Mutations in an antibody Fv modeled against mycoredoxin

The target is mycoredoxin from Chloroflexota.

Target sequence: MKNNITIYGAYWCPDCRRSKRFLSEYQIAYNWIDIEQDDEARAYVEKLNHGKRIIPTITFGDGSFLVEPSNAELAKKLNLATQDAHSFHDVTIIGAGRPG

Starting Fv, with heavy (H:) and light (L:) chains each numbered sequentially: VH: EVKLHQSGAELVNPGASVKISCKAPGYTSTKSYMEWVKQRPGHGLEWIGEIQLEKGKINYNEKFKDKATFTADTSSNTAYMQLSSLTSDDSAVYYCAKMSEGYWGQGTTVTVSS VL: DIELTQSPSSMYASLGERVTITCKASQDILNYLNWFQQKPGKSPKTLIYHADKLGDGVPSRFSGSGSGQDYSLIISSLEFEDMGIYYCLQELDTPFTFGGGTKLELK

Folding the sequences together gives this model.
Amino acid sequence: MKNNITIYGAYWCPDCRRSKRFLSEYQIAYNWIDIEQDDEARAYVEKLNHGKRIIPTITFGDGSFLVEPSNAELAKKLNLATQDAHSFHDVTIIGAGRPG
Amino acid sequence: EVKLHQSGAELVNPGASVKISCKAPGYTSTKSYMEWVKQRPGHGLEWIGEIQLEKGKINYNEKFKDKATFTADTSSNTAYMQLSSLTSDDSAVYYCAKMSEGYWGQGTTVTVSS
Amino acid sequence: DIELTQSPSSMYASLGERVTITCKASQDILNYLNWFQQKPGKSPKTLIYHADKLGDGVPSRFSGSGSGQDYSLIISSLEFEDMGIYYCLQELDTPFTFGGGTKLELK
Repeated sequence: MKNNITIYGAYWCPDCRRSKRFLSEYQIAYNWIDIEQDDEARAYVEKLNHGKRIIPTITFGDGSFLVEPSNAELAKKLNLATQDAHSFHDVTIIGAGRPG
Repeated sequence: EVKLHQSGAELVNPGASVKISCKAPGYTSTKSYMEWVKQRPGHGLEWIGEIQLEKGKINYNEKFKDKATFTADTSSNTAYMQLSSLTSDDSAVYYCAKMSEGYWGQGTTVTVSS
Repeated sequence: DIELTQSPSSMYASLGERVTITCKASQDILNYLNWFQQKPGKSPKTLIYHADKLGDGVPSRFSGSGSGQDYSLIISSLEFEDMGIYYCLQELDTPFTFGGGTKLELK
């Protein structure tokens, strides 16, 4: 199955780096578009988000998109089997508060 | 130019606690994280952890989870780090930083007497 | 944890010389690599963020390059004010980690 995945975001955005890391750890190819350097991409993100510039916005080959998805939502969208913590170190850290 | 302002130097006894403040200008992003960094002479730089002022999300370096406690006051745009059960190994310069924005505090020297 | 190995740990260089400092990561860090300069008694100063983006107010003689696991900081023509210690930092995955530093001294 070919996934034409595009992440629209910005380098300063922590949620953007989380999604890039998740896809890279699963060896899933994606296109990265920095909306601060691309006026057409920024307008497209705003169109998908009813005028709001919300990042990351992640588009898929089937024409769907997710906005600010968690790693679990990405895994579900891509039909990935989510395993224990050592297979998804970032999901464990992001999805659970540490006792402090 | 220093954009983050930290509280002053501390001289403290072993076993005590200290609380370091870090005030950010109101124009800085509340979605980015405030980072805390430890520097000892000859030991380089160590990341202690981070707090996001807007939502209060905290990530600790596991090495420091029983040493450091982060809080924040969003109304004053100030982050705090409390260091507990101080030992001589905690003597260091501590920095706050908004690394994604390139801002660093001036540093706070903590000296734990022997 | 992601390890960063800086090379060299120290070096001497002459004014006007081109200086290159390297930072190797233990895994792909997706260009989430920053460079800082620190002078004695001073706060760190960000030079380069996200591998190759010049920080605000940083002289254009500084540049960054690299991708994947291999990154470099370049000073095209060394000036006296560039003496100090240089660090790399990865911001891909917590705990964020620093390189061991490179002390740059005048030859």

All structures and effects on binding are computed estimates that have not been tested experimentally.

Design 1. With threonine in place of H:Ser100 and glutamate in place of L:Tyr32, predicted affinity decreases relative to the starting Fv, which remains the parent. L:Glu32 forms salt bridges with target Arg17 and Lys20 but loses the tyrosine's packing on Tyr11 and Lys20. H:Thr100 packs against target Tyr11 and Trp12, and the pose shifts. The new charge pairs, including others from CDR-H2, may not compensate for the lost ring.

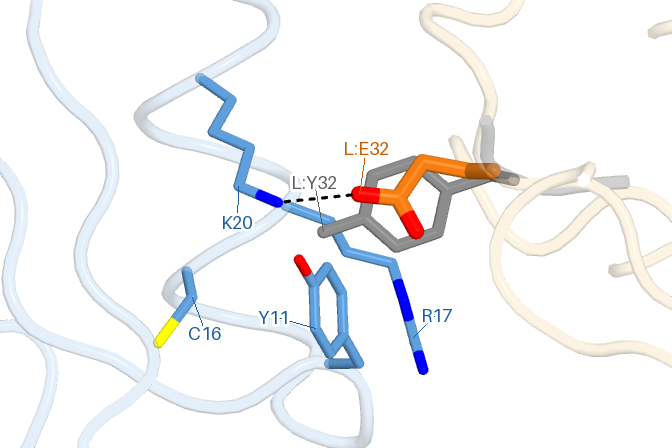
Glutamate in place of L:Tyr32 near target Tyr11, Arg17 and Lys20, with the old side chain gray, the new one orange and target residues blue. Dashes in these pictures mark polar contacts in a single prediction; the text goes by what most predictions agree on, which may be fewer bonds.

Design 2. Bearing phenylalanine in place of both H:Tyr33 and L:Leu30, tyrosine in place of H:Ser100 and proline in place of L:Lys53, the binder is predicted to bind far less strongly. In the parent, H:Tyr33 rests on target Pro14, L:Leu30 lies against Lys20 and Ser24, and H:Ser100 grazes Trp12. No reliable pose emerges, so the loss cannot be traced to one mutation.

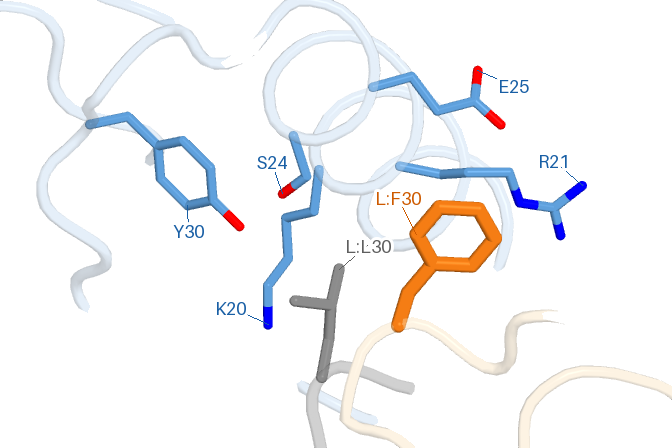
Phenylalanine in place of L:Leu30 near target Lys20, Arg21 and Ser24.

Design 3. When phenylalanine is put in place of L:Leu30 and histidine in place of L:Leu92, predicted affinity falls sharply. The two leucines cover Lys20, Arg21 and Ser24 on a target helix. Histidine may suit the aliphatic stem of Arg21 poorly, but the modeled complex is too uncertain to show this.

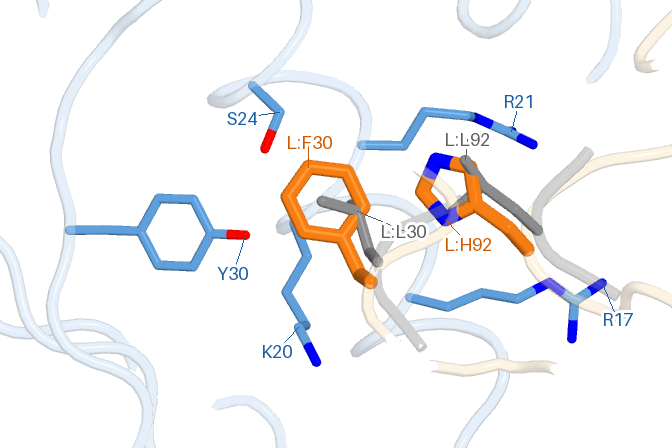
Phenylalanine and histidine in place of L:Leu30 and L:Leu92, overlaid on the parent's pose near target Arg17, Lys20, Arg21 and Ser24.

Design 4. Under tryptophan in place of H:Tyr33 and lysine in place of L:Leu30, the interface is expected to become much weaker. The Fv finds no dependable placement. Tryptophan could crowd target Pro14, while lysine would bring positive charge toward Lys20 and Arg21.

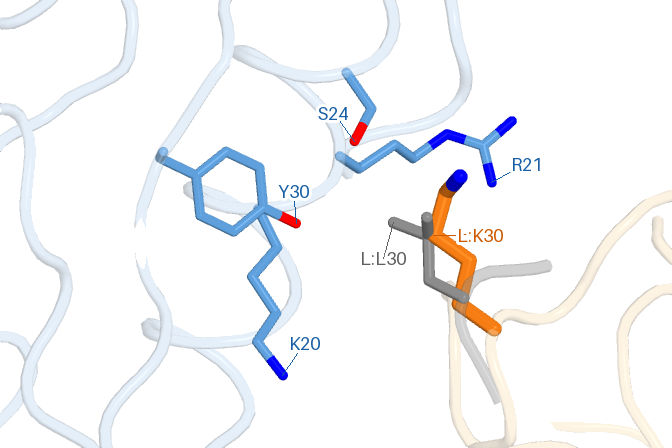
Lysine in place of L:Leu30 near target Lys20, Arg21 and Ser24.

Design 5. Tyrosine in place of both L:Leu30 and L:Asp93, with histidine in place of L:Phe96, strongly disfavors binding in the model. The mutations remove the aspartate that pairs with target Arg21 and make the ring against Arg17 more polar. Without a credible pose, their effects cannot be separated.

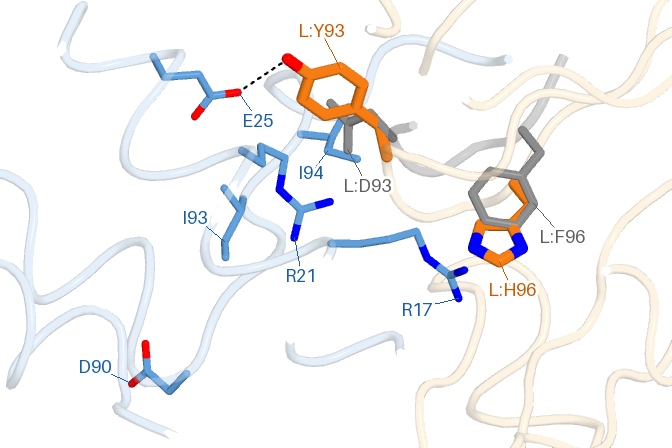
Tyrosine and histidine in place of L:Asp93 and L:Phe96 near target Arg17, Arg21 and Glu25.

Design 6. For phenylalanine in place of L:Leu30 and tryptophan in place of L:Leu92, predicted binding stays about where it was, and the parent is retained. In a shifted pose, L:Trp92 spreads over target Arg17, Lys20 and Arg21 and makes a backbone hydrogen bond with Arg21. L:Phe30 keeps the Ser24 contact but loses Lys20. Only L:92 differs from design 3, so tryptophan is preferred to histidine in this setting, perhaps for its broader surface.

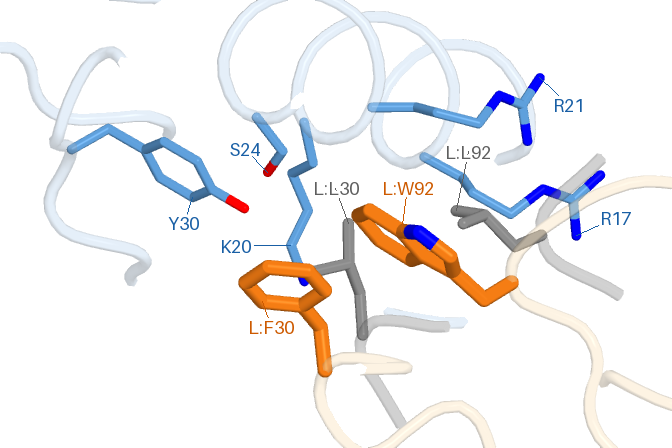
Tryptophan and phenylalanine in place of L:Leu92 and L:Leu30 near target Arg17, Lys20, Arg21 and Ser24.

Design 7. With tryptophan in place of H:Gln52 and glutamine in place of H:Glu101, predicted affinity increases. Neither original residue makes a steady contact, whereas H:Trp52 packs on target Pro14 and H:Gln101 on Trp12. An indole and an uncharged amide plausibly suit this nonpolar patch. Both mutations pass into the new parent.

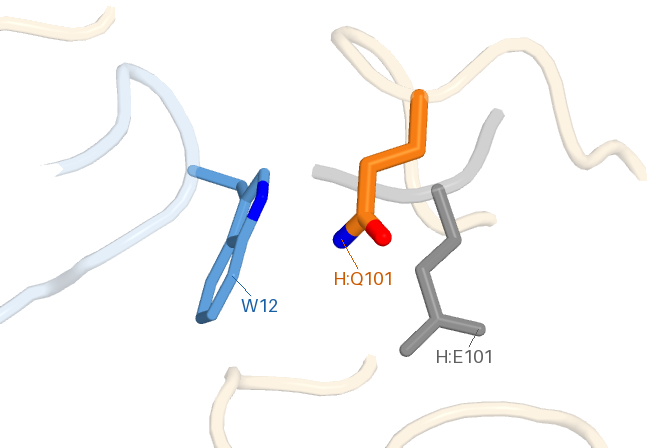
Glutamine in place of H:Glu101 near target Trp12.

Design 8. Bearing isoleucine in place of L:Asn31, tyrosine in place of L:Leu33 and tryptophan in place of L:Asp93, the binder is predicted to bind far less strongly. Of the original residues, only L:Asp93 steadily touches the target, at Arg21. L:33 usually points into the antibody core, where tyrosine could distort CDR-L1, but no trustworthy pose is available to confirm this.

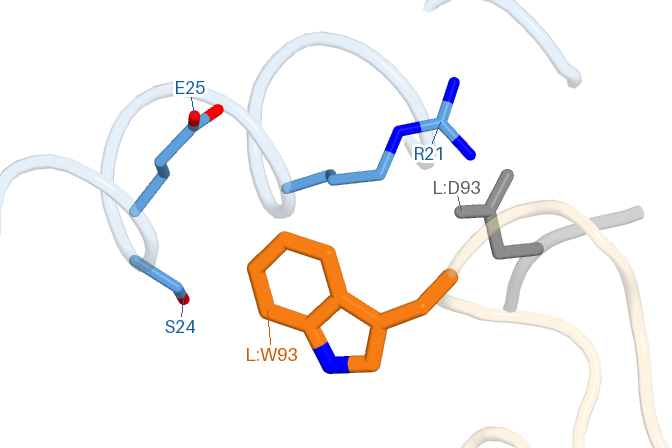
Tryptophan in place of L:Asp93 near target Arg21, Ser24 and Glu25.

Design 9. When serine is put in place of H:Thr30, threonine in place of H:Tyr33, aspartate in place of L:Asn31 and isoleucine in place of L:Asp93, predicted affinity rises. The smaller H:Thr33 contacts target Trp12 as well as Pro14, possibly allowing a closer approach. H:Ser32 and H:Trp52 also reach Trp12, while H:Lys31 and H:Gln101 leave it. H:Glu50 gains a salt bridge with Arg17, and L:Glu91 loses its backbone hydrogen bond there.

L:Ile93 packs on target Arg21 without the former salt bridge, which is thus dispensable here. L:Asp31 only brushes Tyr11, and H:Ser30 makes no steady contact. All four mutations are carried forward.

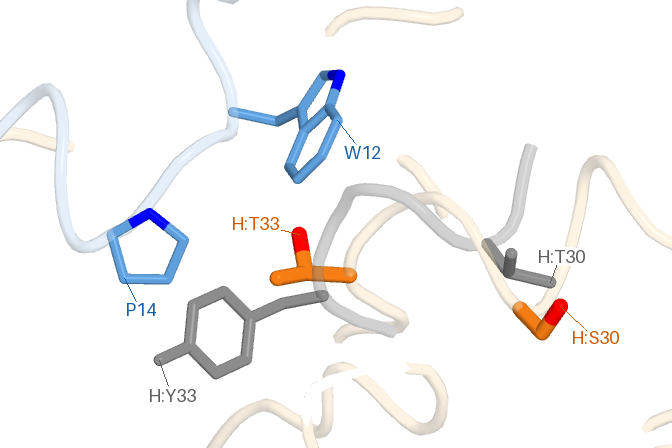
Threonine and serine in place of H:Tyr33 and H:Thr30 near target Trp12 and Pro14, with the parent overlaid on the new pose.

Design 10. Under leucine in place of H:Ser32, isoleucine in place of L:His50 and glycine in place of both L:Tyr32 and L:Phe96, the interface is expected to become much weaker. The mutations strip away three rings that pack on target Tyr11, Arg17 and Lys20, and add bulk beside Trp12. This probably explains why no convincing complex is modeled.

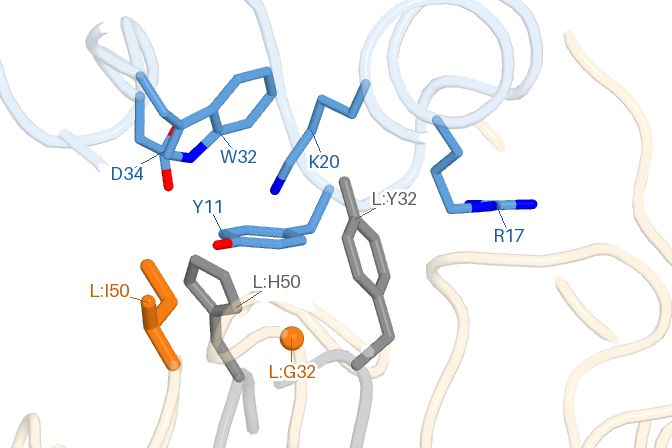
Glycine and isoleucine in place of L:Tyr32 and L:His50 near target Tyr11, Arg17 and Lys20.

Design 11. Isoleucine in place of H:Thr28, leucine in place of L:Gly55 and alanine in place of L:Glu91 together favor binding in the model. The glutamate only skims target Tyr11 and Arg17, whereas L:Ala91 packs on Tyr11. Backbone hydrogen bonds appear between L:His50 and Tyr11 and between L:Leu92 and Arg17. Removing a large charged group may let Tyr11 settle, though the other two mutations, neither in steady contact, could contribute indirectly. This design becomes the parent.

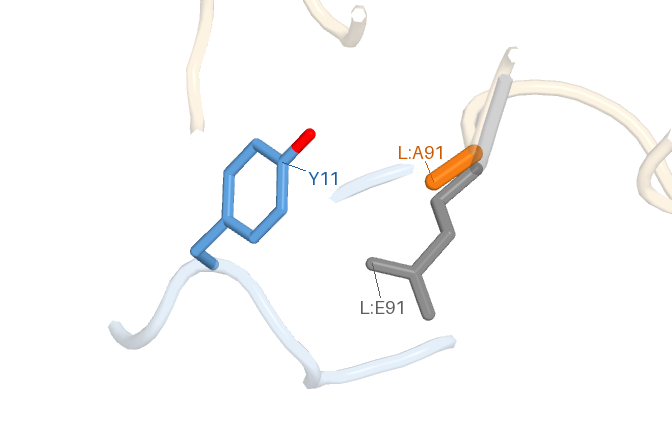
Alanine in place of L:Glu91 near target Tyr11.

Design 12. For threonine in place of H:Ser30, glutamate in place of H:Trp52 and alanine in place of H:Ser100, predicted binding gets worse. H:Trp52 spans target Trp12, Cys13, Pro14 and Asp15, but glutamate keeps only Pro14, and H:Thr33 also loses Trp12. H:Ala100 still packs on Tyr11 and H:Thr30 stays out of contact, making the lost indole the likeliest cause.

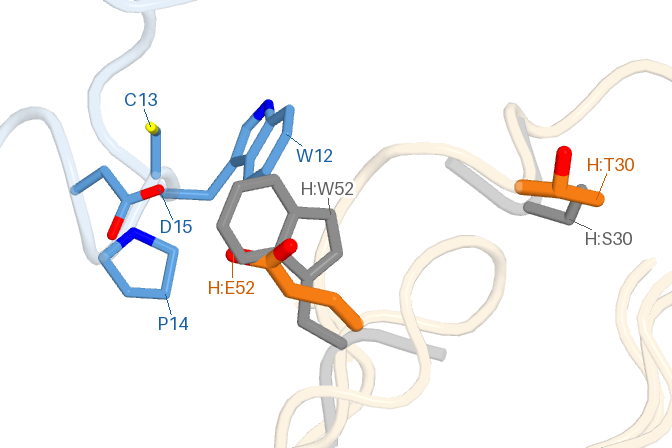
Glutamate and threonine in place of H:Trp52 and H:Ser30 near target Trp12, Cys13, Pro14 and Asp15.

Design 13. With phenylalanine in place of L:Leu30 and valine in place of L:Leu92, predicted affinity decreases. L:Phe30 adds target Glu25 to its Arg21 and Ser24 contacts. L:Val92, however, loses the packing on Arg21 and the backbone hydrogen bond with Arg17, suggesting that valine is too short here.

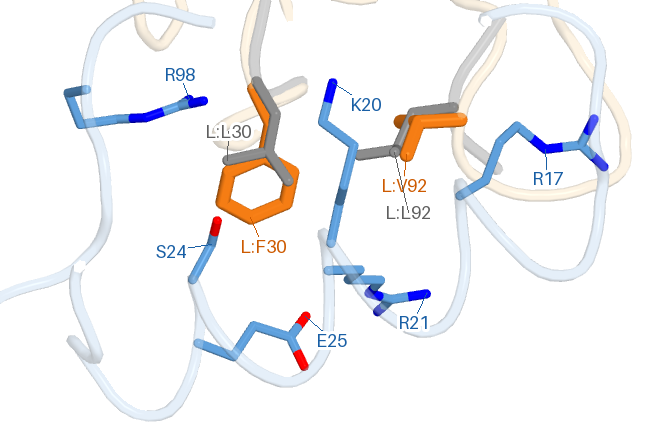
Phenylalanine and valine in place of L:Leu30 and L:Leu92 near target Arg17, Arg21, Ser24 and Glu25.

Design 14. Bearing lysine in place of L:Tyr49 and leucine in place of L:Phe96, the binder is predicted to bind far less strongly. The framework tyrosine packs on target Tyr11 and the phenylalanine on Arg17, and neither replacement holds a contact. L:Leu30 and L:Leu92 also lose Arg21, and L:Ala91 loses Tyr11, suggesting that one or both rings seat the light chain.

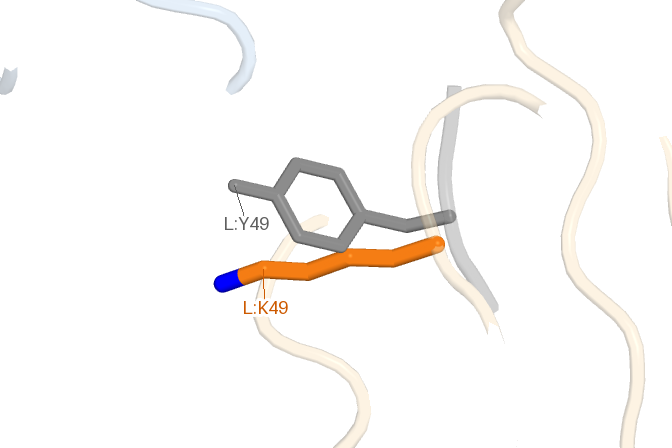
Lysine in place of L:Tyr49, with the parent overlaid on the new pose and no target residue near enough to draw.

Design 15. When phenylalanine is put in place of H:Ser32, tyrosine in place of H:Lys57 and glutamine in place of L:Leu30, predicted affinity falls sharply. The mutations add bulk at target Trp12 and polarity at Arg21 and Ser24. They also remove a lysine that pairs with Asp15 despite lying near the like-charged Arg18. The pose is unresolved, leaving the cause open.

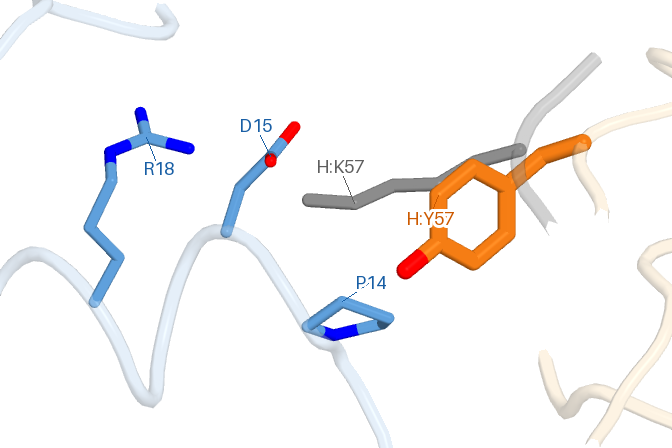
Tyrosine in place of H:Lys57, overlaid on the parent's pose near target Pro14, Asp15 and Arg18.

Design 11 is the best overall and combines the mutations of designs 7, 9 and 11. Its interface is confidently modeled, and its predicted binding far exceeds that of the starting Fv.

Final Fv: VH: EVKLHQSGAELVNPGASVKISCKAPGYISSKSTMEWVKQRPGHGLEWIGEIWLEKGKINYNEKFKDKATFTADTSSNTAYMQLSSLTSDDSAVYYCAKMSQGYWGQGTTVTVSS VL: DIELTQSPSSMYASLGERVTITCKASQDILDYLNWFQQKPGKSPKTLIYHADKLLDGVPSRFSGSGSGQDYSLIISSLEFEDMGIYYCLQALITPFTFGGGTKLELK

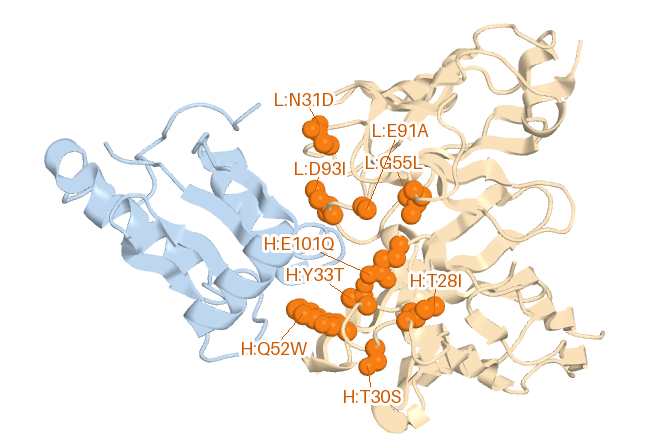
The final complex, with the target pale blue, the binder pale orange and side chains that differ from the start as orange spheres.

Against target Trp12 through Asp15, the predictions favor a broad aromatic side chain at H:52 with small neighbors at H:32 and H:33. Around target Tyr11, they favor rings at L:32, L:49 and L:50 and a small nonpolar residue at L:91. Along the helix bearing Arg17, Lys20 and Arg21, they favor rings at L:32 and L:96 and aliphatic packing from L:30, L:92 and L:93. H:Glu50, H:Lys55 and H:Lys57 supply complementary charges for target Arg17, Glu68 and Asp15, respectively.

The predictions argue against trading contacting rings for charged or smaller side chains at H:52, L:32, L:49 and L:96. They also discourage bulk at H:32, polar residues at L:30, valine or histidine at L:92 and aromatics at L:93. Because every design changes several residues, most of these preferences are inferences from combinations.